The target is a bacterial DUF4160 domain-containing protein.

Target sequence: MPKVSEFLGISVYVYYEDHPPPHFHVVYSGDEAVILIDHLRVTRGRLPPRVFGLVLEWAFQHRLELGEVWRQAQAFEPLTRIPPLE

Starting nanobody sequence, with residues numbered sequentially along the chain: EVQLVESGGGLVQAGGSLRLSCAASGFTVGTALMGWYRQAPGKQRVVVASITRSGYTGYSNSVKGRFTISRDNAKNTVYLQMNSLKPEDTAVYYCAKLEYDGDSWDNDVKLYWGQGTQVTVSS

Predicted structure:
């Protein structure tokens, strides 16, 4: 499972061969969520409120990189790492 | 109540510049996740620029290097400076605020939109 970023105990993944719409996966402790890159809506799972806020801040900052990593995954290219929230 | 009012759109020749403004009320722009989206005729509304609460900015590949998002907390306004405009930038531009409930496990997000402002770039 390709990890594309990690910060504050939060792990972010983008999978090869995943179906549209573009999304990423977030794992924090025992919780996991699937979040759309466009509009940042959660489609599956959930995160603690404070963790979700950190993920939103990070994703808003890195919207460009998330889109590029999704493209890479669809093209079976090596995935670019995205800088952590700090 | 949250209100977003865009202005500054218009007709401009390719290579030209426009500055869009988004006047906000009902919240403070410096404490919110703010962005600019655009919708071309017959297409989906897509993000072009964003600014975080901490002031970090993000851009779509199609506008990076040409557009700059900024905010003025004293005027409670978010701006989009658009330089080197191209015909493919023709769209209705929307200011947006992303809201989420920091006290709930619902992880629900809501985007508030303004009315939009038309930008038309002629060749």

The structures and outcomes described here are computed predictions, plausible but untested by experiment.

Trial 1 changes tryptophan 105 to aspartate in the binder's CDR3 loop, and predicted affinity is lower. Trp105 lies against the target's Arg46, Leu47, Pro48 and Pro49, whereas the aspartate variant has no reliably modelled position on the target. A small, charged side chain probably cannot cover this stretch as the broad indole ring does. The starting design remains the current lead.

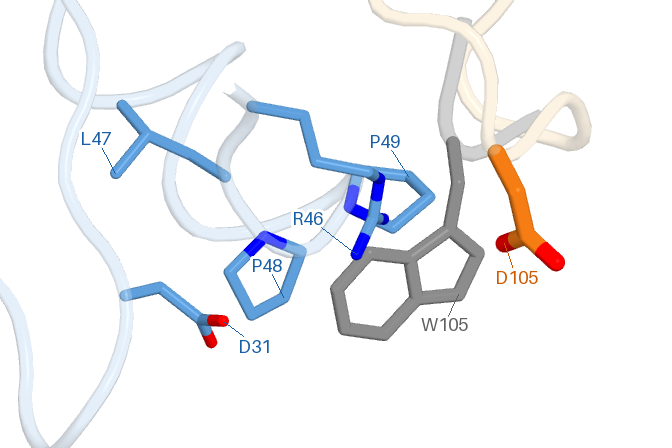
Tryptophan 105 (gray) to aspartate (orange), with the target's Asp31, Arg46, Leu47, Pro48 and Pro49 in blue. In every panel, a dashed line is a polar contact in that particular model; only those that persist from model to model count as bonds in the text.

Trial 2 changes serine 54 to tyrosine in CDR2, which is predicted to impair binding. Ser54 hydrogen-bonds to the target's Glu57 through both its backbone and its side chain. With tyrosine, the arrangement of the complex is uncertain. The ring may be too bulky for this spot, and the edit is dropped.

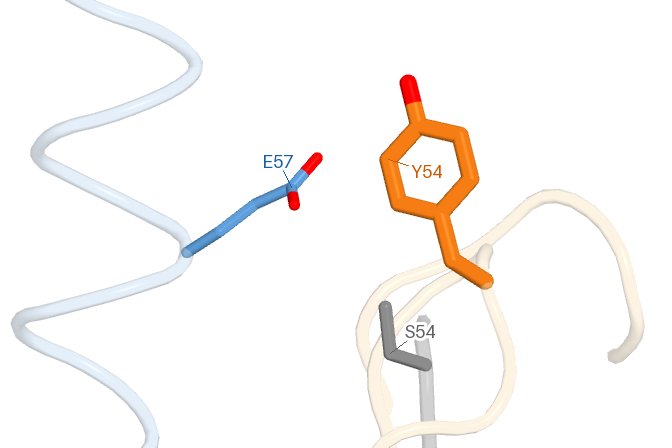
Serine 54 to tyrosine, beside the target's Glu57.

Trial 3 combines tryptophan 105 to arginine with asparagine 107 to tyrosine, both in CDR3. The result is expected to be a much weaker binder. In the current lead, Asn107 fits against the target's Val42, Arg46, Leu47 and Phe52 and hydrogen-bonds to the Leu47 backbone. The variant cannot be placed with confidence. Removing both that amide and the indole plausibly loosens the loop's hold, though neither edit can be singled out.

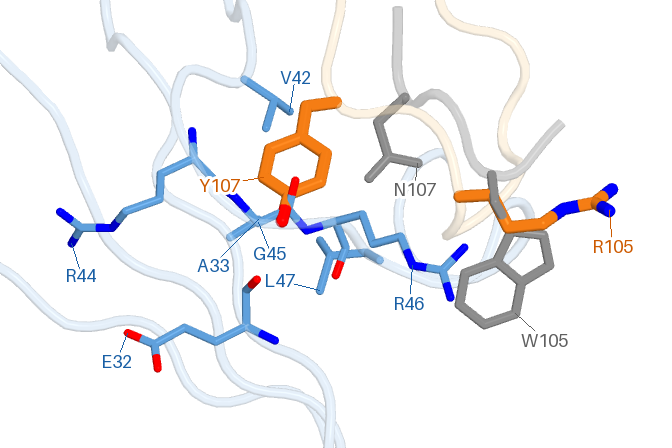
Tryptophan 105 to arginine and asparagine 107 to tyrosine, overlaid on the earlier pose near the target's Val42, Arg46 and Leu47.

In trial 4, tryptophan 105 to isoleucine is predicted to diminish binding sharply. No dependable pose replaces the one in which the indole covers the target's Arg46 to Pro49. Since aspartate also falls short, the position seems to need tryptophan's size and flat shape, beyond hydrophobicity alone. The contacts do not explain why isoleucine fares worse than aspartate.

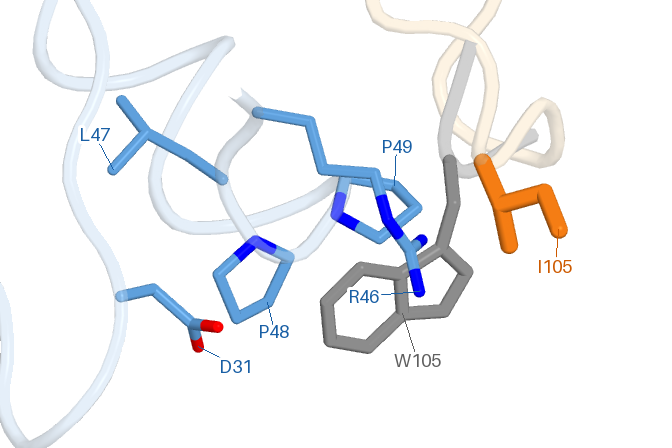
Tryptophan 105 to isoleucine, with the target's Asp31 and Arg46 through Pro49.

Trial 5 changes serine 50 to threonine in CDR2, and predicted affinity is essentially unchanged. Both residues rest against the target's Phe60, but only serine hydrogen-bonds to its backbone. The added methyl group may make up for the missing bond by meeting the aromatic ring. The current lead keeps Ser50.

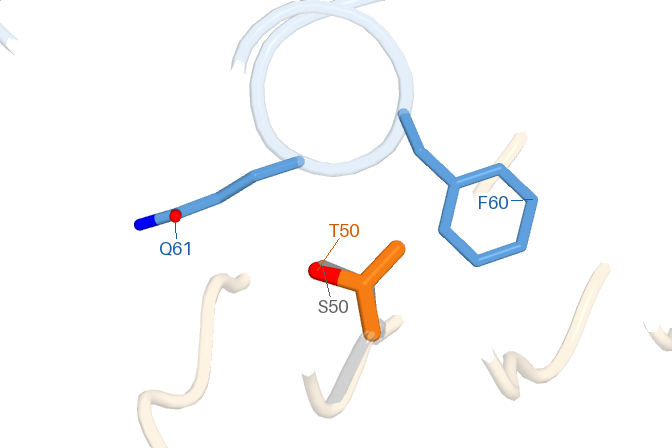
Serine 50 to threonine, with the old binder overlaid on the new pose beside the target's Phe60 and Gln61.

Trial 6 pairs threonine 52 to lysine in CDR2 with asparagine 107 to arginine in CDR3, and predicted affinity is far lower. The binder's Thr52 hydrogen-bonds to the target's Glu57 and touches Gln61, while Asn107 bonds to the target's backbone at Leu47. The variant has no trustworthy pose. Long, positive side chains may fit poorly at one or both of these sites, even with a glutamate near the lysine.

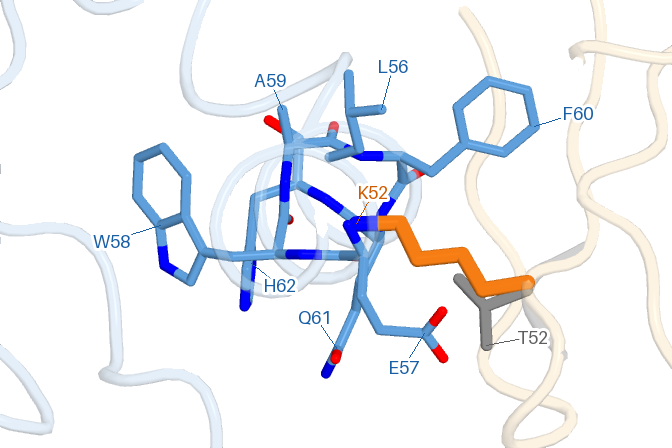
Threonine 52 to lysine, superimposed on the earlier pose along the target's Leu56 to His62.

Trial 7 makes two CDR3 edits, glycine 102 to alanine and valine 109 to threonine, and the modelled interface improves. Val109 contacts the target's Arg41, Phe52 and Leu56. Threonine, similar in shape but carrying a hydroxyl, keeps the Phe52 and Leu56 contacts and trades Arg41 for a hydrogen bond to the target's Leu40 backbone. The binder's Tyr37 also gains a hydrogen bond to the target's Arg63. Residue 102 only grazes the target's Pro49 either way, so Thr109 looks the likelier contributor, although it is not tested alone. Both edits enter the current lead.

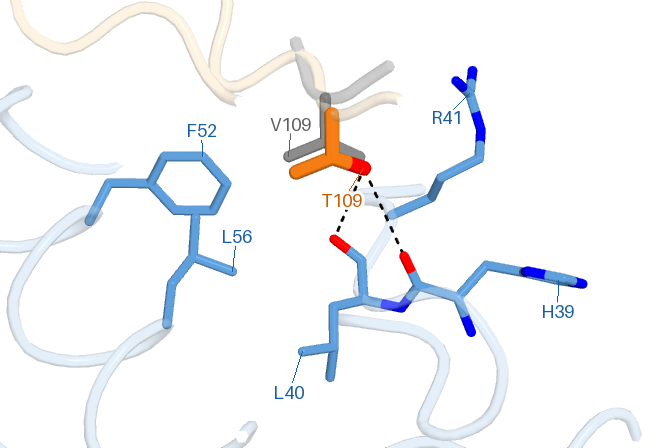
Valine 109 to threonine, among the target's Leu40, Arg41, Phe52 and Leu56.

Trial 8 changes asparagine 107 to glutamine, giving what is expected to be a weaker binder. The longer amide keeps the hydrogen bond to the target's Leu47 backbone and still meets Arg46 and Phe52, but it leans on Leu47 in place of Val42. A new salt bridge between the binder's Asp108 and the target's Arg41 does not compensate. The site appears to suit asparagine's shorter reach, and Asn107 stays.

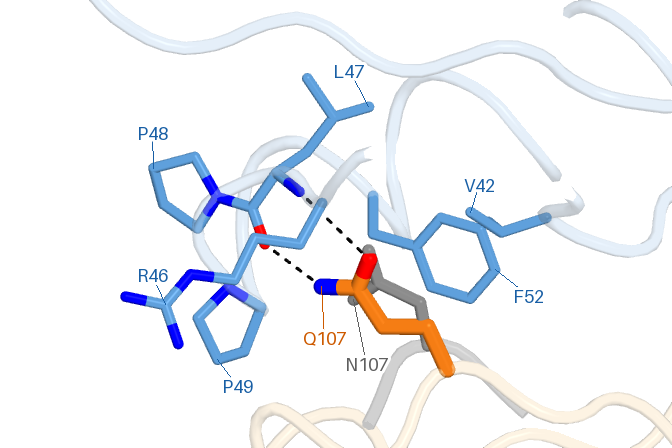
Asparagine 107 to glutamine, with the target's Val42, Arg46, Leu47 and Phe52.

In trial 9, asparagine 107 to isoleucine and aspartate 108 to phenylalanine are together predicted to impair binding severely. Asp108 makes only glancing contact with the target's Phe52, whereas Asn107 is closely engaged with the target's Val42, Arg46, Leu47 and Phe52. The variant's placement is unreliable. Loss of the small amide would fit the other results at position 107, but the new phenyl ring could also disturb CDR3.

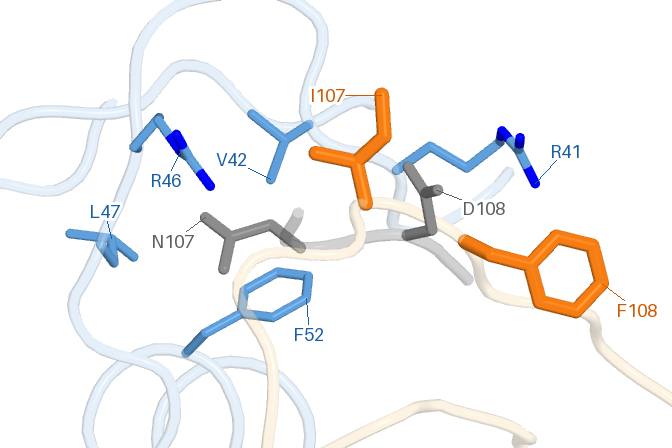
Asparagine 107 to isoleucine and aspartate 108 to phenylalanine, near the target's Arg41, Val42, Leu47 and Phe52.

Trial 10 changes threonine 52 to isoleucine in CDR2, which is predicted to boost binding. Isoleucine gives up the hydrogen bond to the target's Glu57, stays against Glu57 and Gln61, and reaches Phe60. The binder's Tyr37 and Arg53 settle against the target's Arg63 and Glu57, respectively. Meanwhile, the binder's Ser54 loses its hydrogen bonds to Glu57, and its Tyr56 leaves Gln61. Nonpolar coverage of this helix seems to be worth more than the lost polar contacts. Ile52 joins the current lead.

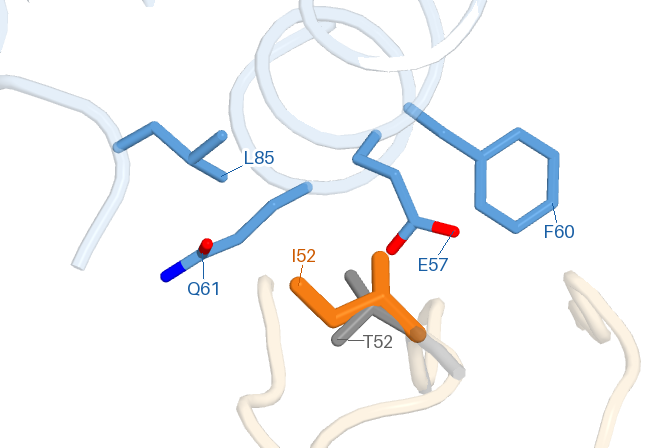
Threonine 52 to isoleucine, with the target's Glu57, Phe60, Gln61 and Leu85.

Trial 11 changes aspartate 103 to serine and leucine 111 to tyrosine in CDR3, and predicted affinity is higher. Residue 103 just brushes the target's Pro49 before and after, and residue 111 remains against the target's His39. An aromatic ring may match the histidine better, or removing a negative charge may help the loop, but the unchanged contacts cannot decide this. Both edits are carried forward.

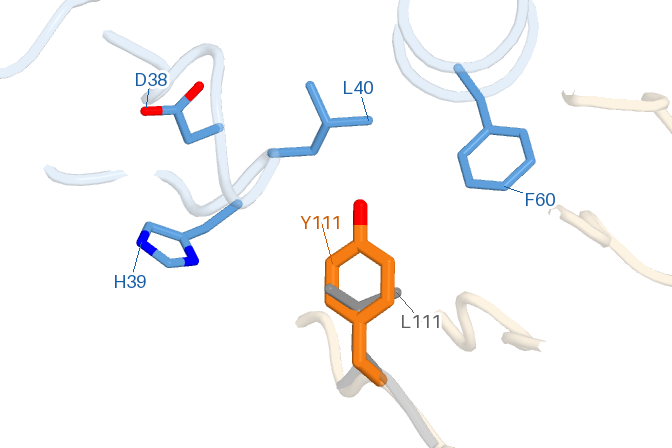
Leucine 111 to tyrosine, beside the target's Asp38, His39, Leu40 and Phe60.

Trial 12 combines serine 104 to arginine with tyrosine 111 to glycine, and the modelled interface deteriorates badly. Residue 104 stays at the fringe, hardly meeting the target's Pro49. Glycine has no side chain to lay against the target's His39 and makes no lasting contact. That loss is a likely cause, though the arginine may share responsibility.

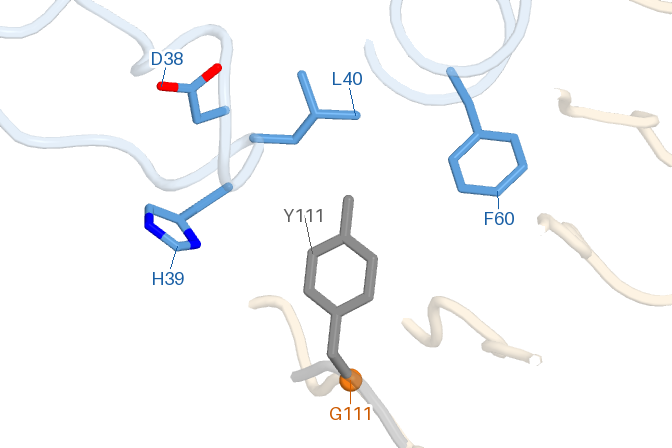
Tyrosine 111 to glycine, beside the target's Asp38, His39, Leu40 and Phe60.

In trial 13, serine 104 to methionine is predicted to diminish binding. Methionine has no more contact with the target's Pro49 than serine does, and its CDR3 neighbor Trp105 loses a contact with the target's Asp31 that is present in the current lead. A longer side chain here may nudge the tryptophan while adding nothing itself. Ser104 is retained.

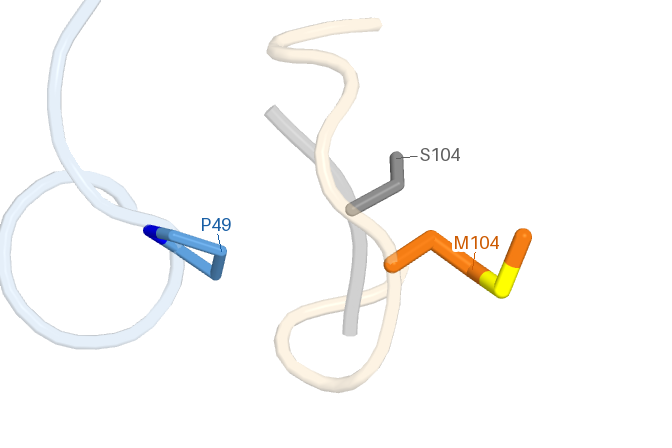
Serine 104 to methionine, near the target's Pro49.

Trial 14 changes tyrosine 100 to arginine in CDR3, and the variant is expected to be a far weaker binder. Tyr100 lies over Gly53 and Leu56 on the target's helix. Arginine keeps the Gly53 contact and forms a salt bridge with the target's Glu57, but leaves Leu56. The binder's Leu33 also parts from Leu56, and its Ser50 loses the hydrogen bond to the target's Phe60, although its Tyr56 regains the target's Gln61. The new charge pair apparently cannot repay the disrupted packing.

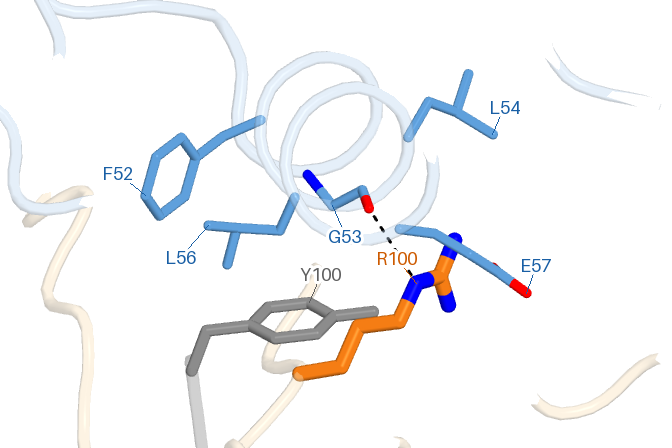
Tyrosine 100 to arginine, with the target's Phe52, Gly53, Leu56 and Glu57.

Trial 15 pairs tyrosine 56 to lysine in CDR2 with tyrosine 100 to leucine in CDR3, and predicted affinity is lower. The binder's Tyr56 rests on the target's Glu86, and lysine turns this into a salt bridge. Leu100 keeps the target's Gly53 and Leu56 as partners. Elsewhere, the binder's Thr109 gains packing with the target's Leu40, and its Tyr111 hydrogen-bonds to the His39 backbone. However, the binder's Leu33, Ile52 and Ser60 lose touch with the target's Leu56, Phe60 and Leu64, respectively. Looser packing along the helical surface may outweigh the gains, but either edit could be responsible.

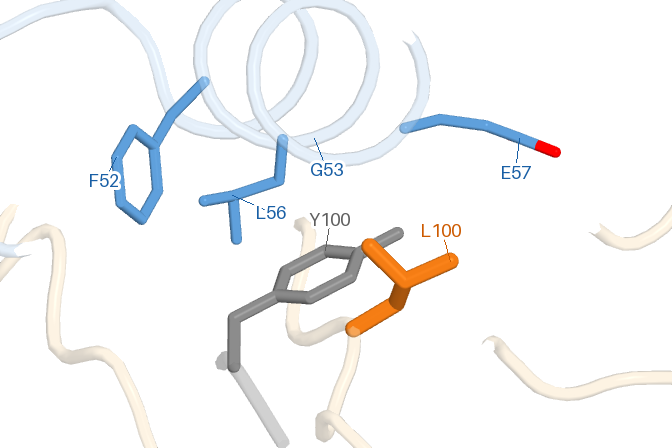
Tyrosine 100 to leucine, with the target's Phe52, Gly53, Leu56 and Glu57.

Trial 16 changes alanine 102 to phenylalanine and threonine 109 to glutamine, which is predicted to impair binding greatly. Ala102 scarcely reaches the target's Pro49, while Thr109 bonds to the target's Leu40 backbone and sits against Phe52 and Leu56. No convincing pose emerges for the variant. Glutamine may be too long for that space, or phenylalanine may reshape CDR3. Neither edit is kept.

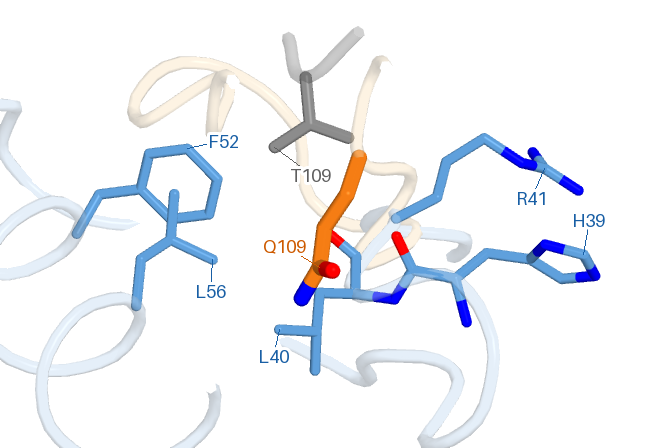
Threonine 109 to glutamine, overlaid on the earlier pose among the target's Leu40, Arg41, Phe52 and Leu56.

The best design overall comes from trial 11 and differs from the start by Ile52, Ala102, Ser103, Thr109 and Tyr111. Its interface is modelled with confidence, and it is expected to be a much stronger binder than the starting nanobody.

Final sequence: EVQLVESGGGLVQAGGSLRLSCAASGFTVGTALMGWYRQAPGKQRVVVASIIRSGYTGYSNSVKGRFTISRDNAKNTVYLQMNSLKPEDTAVYYCAKLEYDASSWDNDTKYYWGQGTQVTVSS

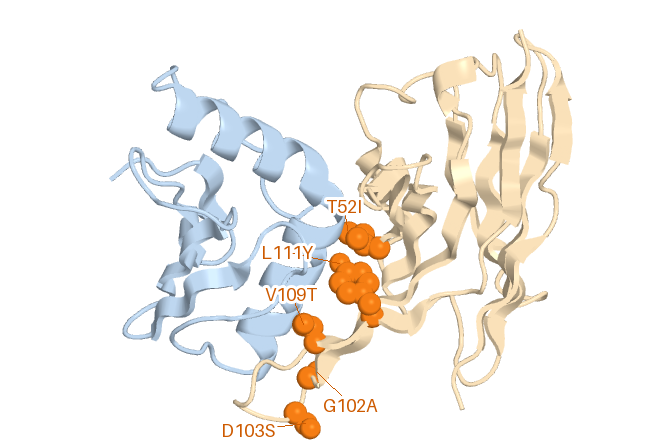
The whole final complex, with the target in pale blue, the binder in pale orange and the side chains that differ from the start as orange spheres.

The predictions favor a binder that covers the target's helical surface, from Phe52 to Leu64, with largely nonpolar side chains. The binder's Leu33, Val47, Ile52, Leu98 and Tyr100 supply that cover, with a branched hydrophobic residue preferred at 52 and an aromatic ring at 100. Around them, the binder's Arg53 pairs with the target's Glu57, and position 50 accepts either serine or threonine.

Along the target's His39 to Pro49 stretch, the predictions favor a broad tryptophan at binder position 105, and short polar residues, Asn107 and Thr109, that hydrogen-bond to the target's backbone. They also favor a substantial side chain such as tyrosine at 111 against the target's His39, and a small serine at 104. The support for Thr109 and Tyr111 comes only from paired edits.

They argue against replacing Trp105 or Tyr100, lengthening the side chains at 104 or 107, and putting a bulky ring at 54. Enlarging 109 or removing the side chain at 111 also looks risky. Close packing appears to matter more than added charge pairs, since every variant that gains a salt bridge has lower predicted affinity.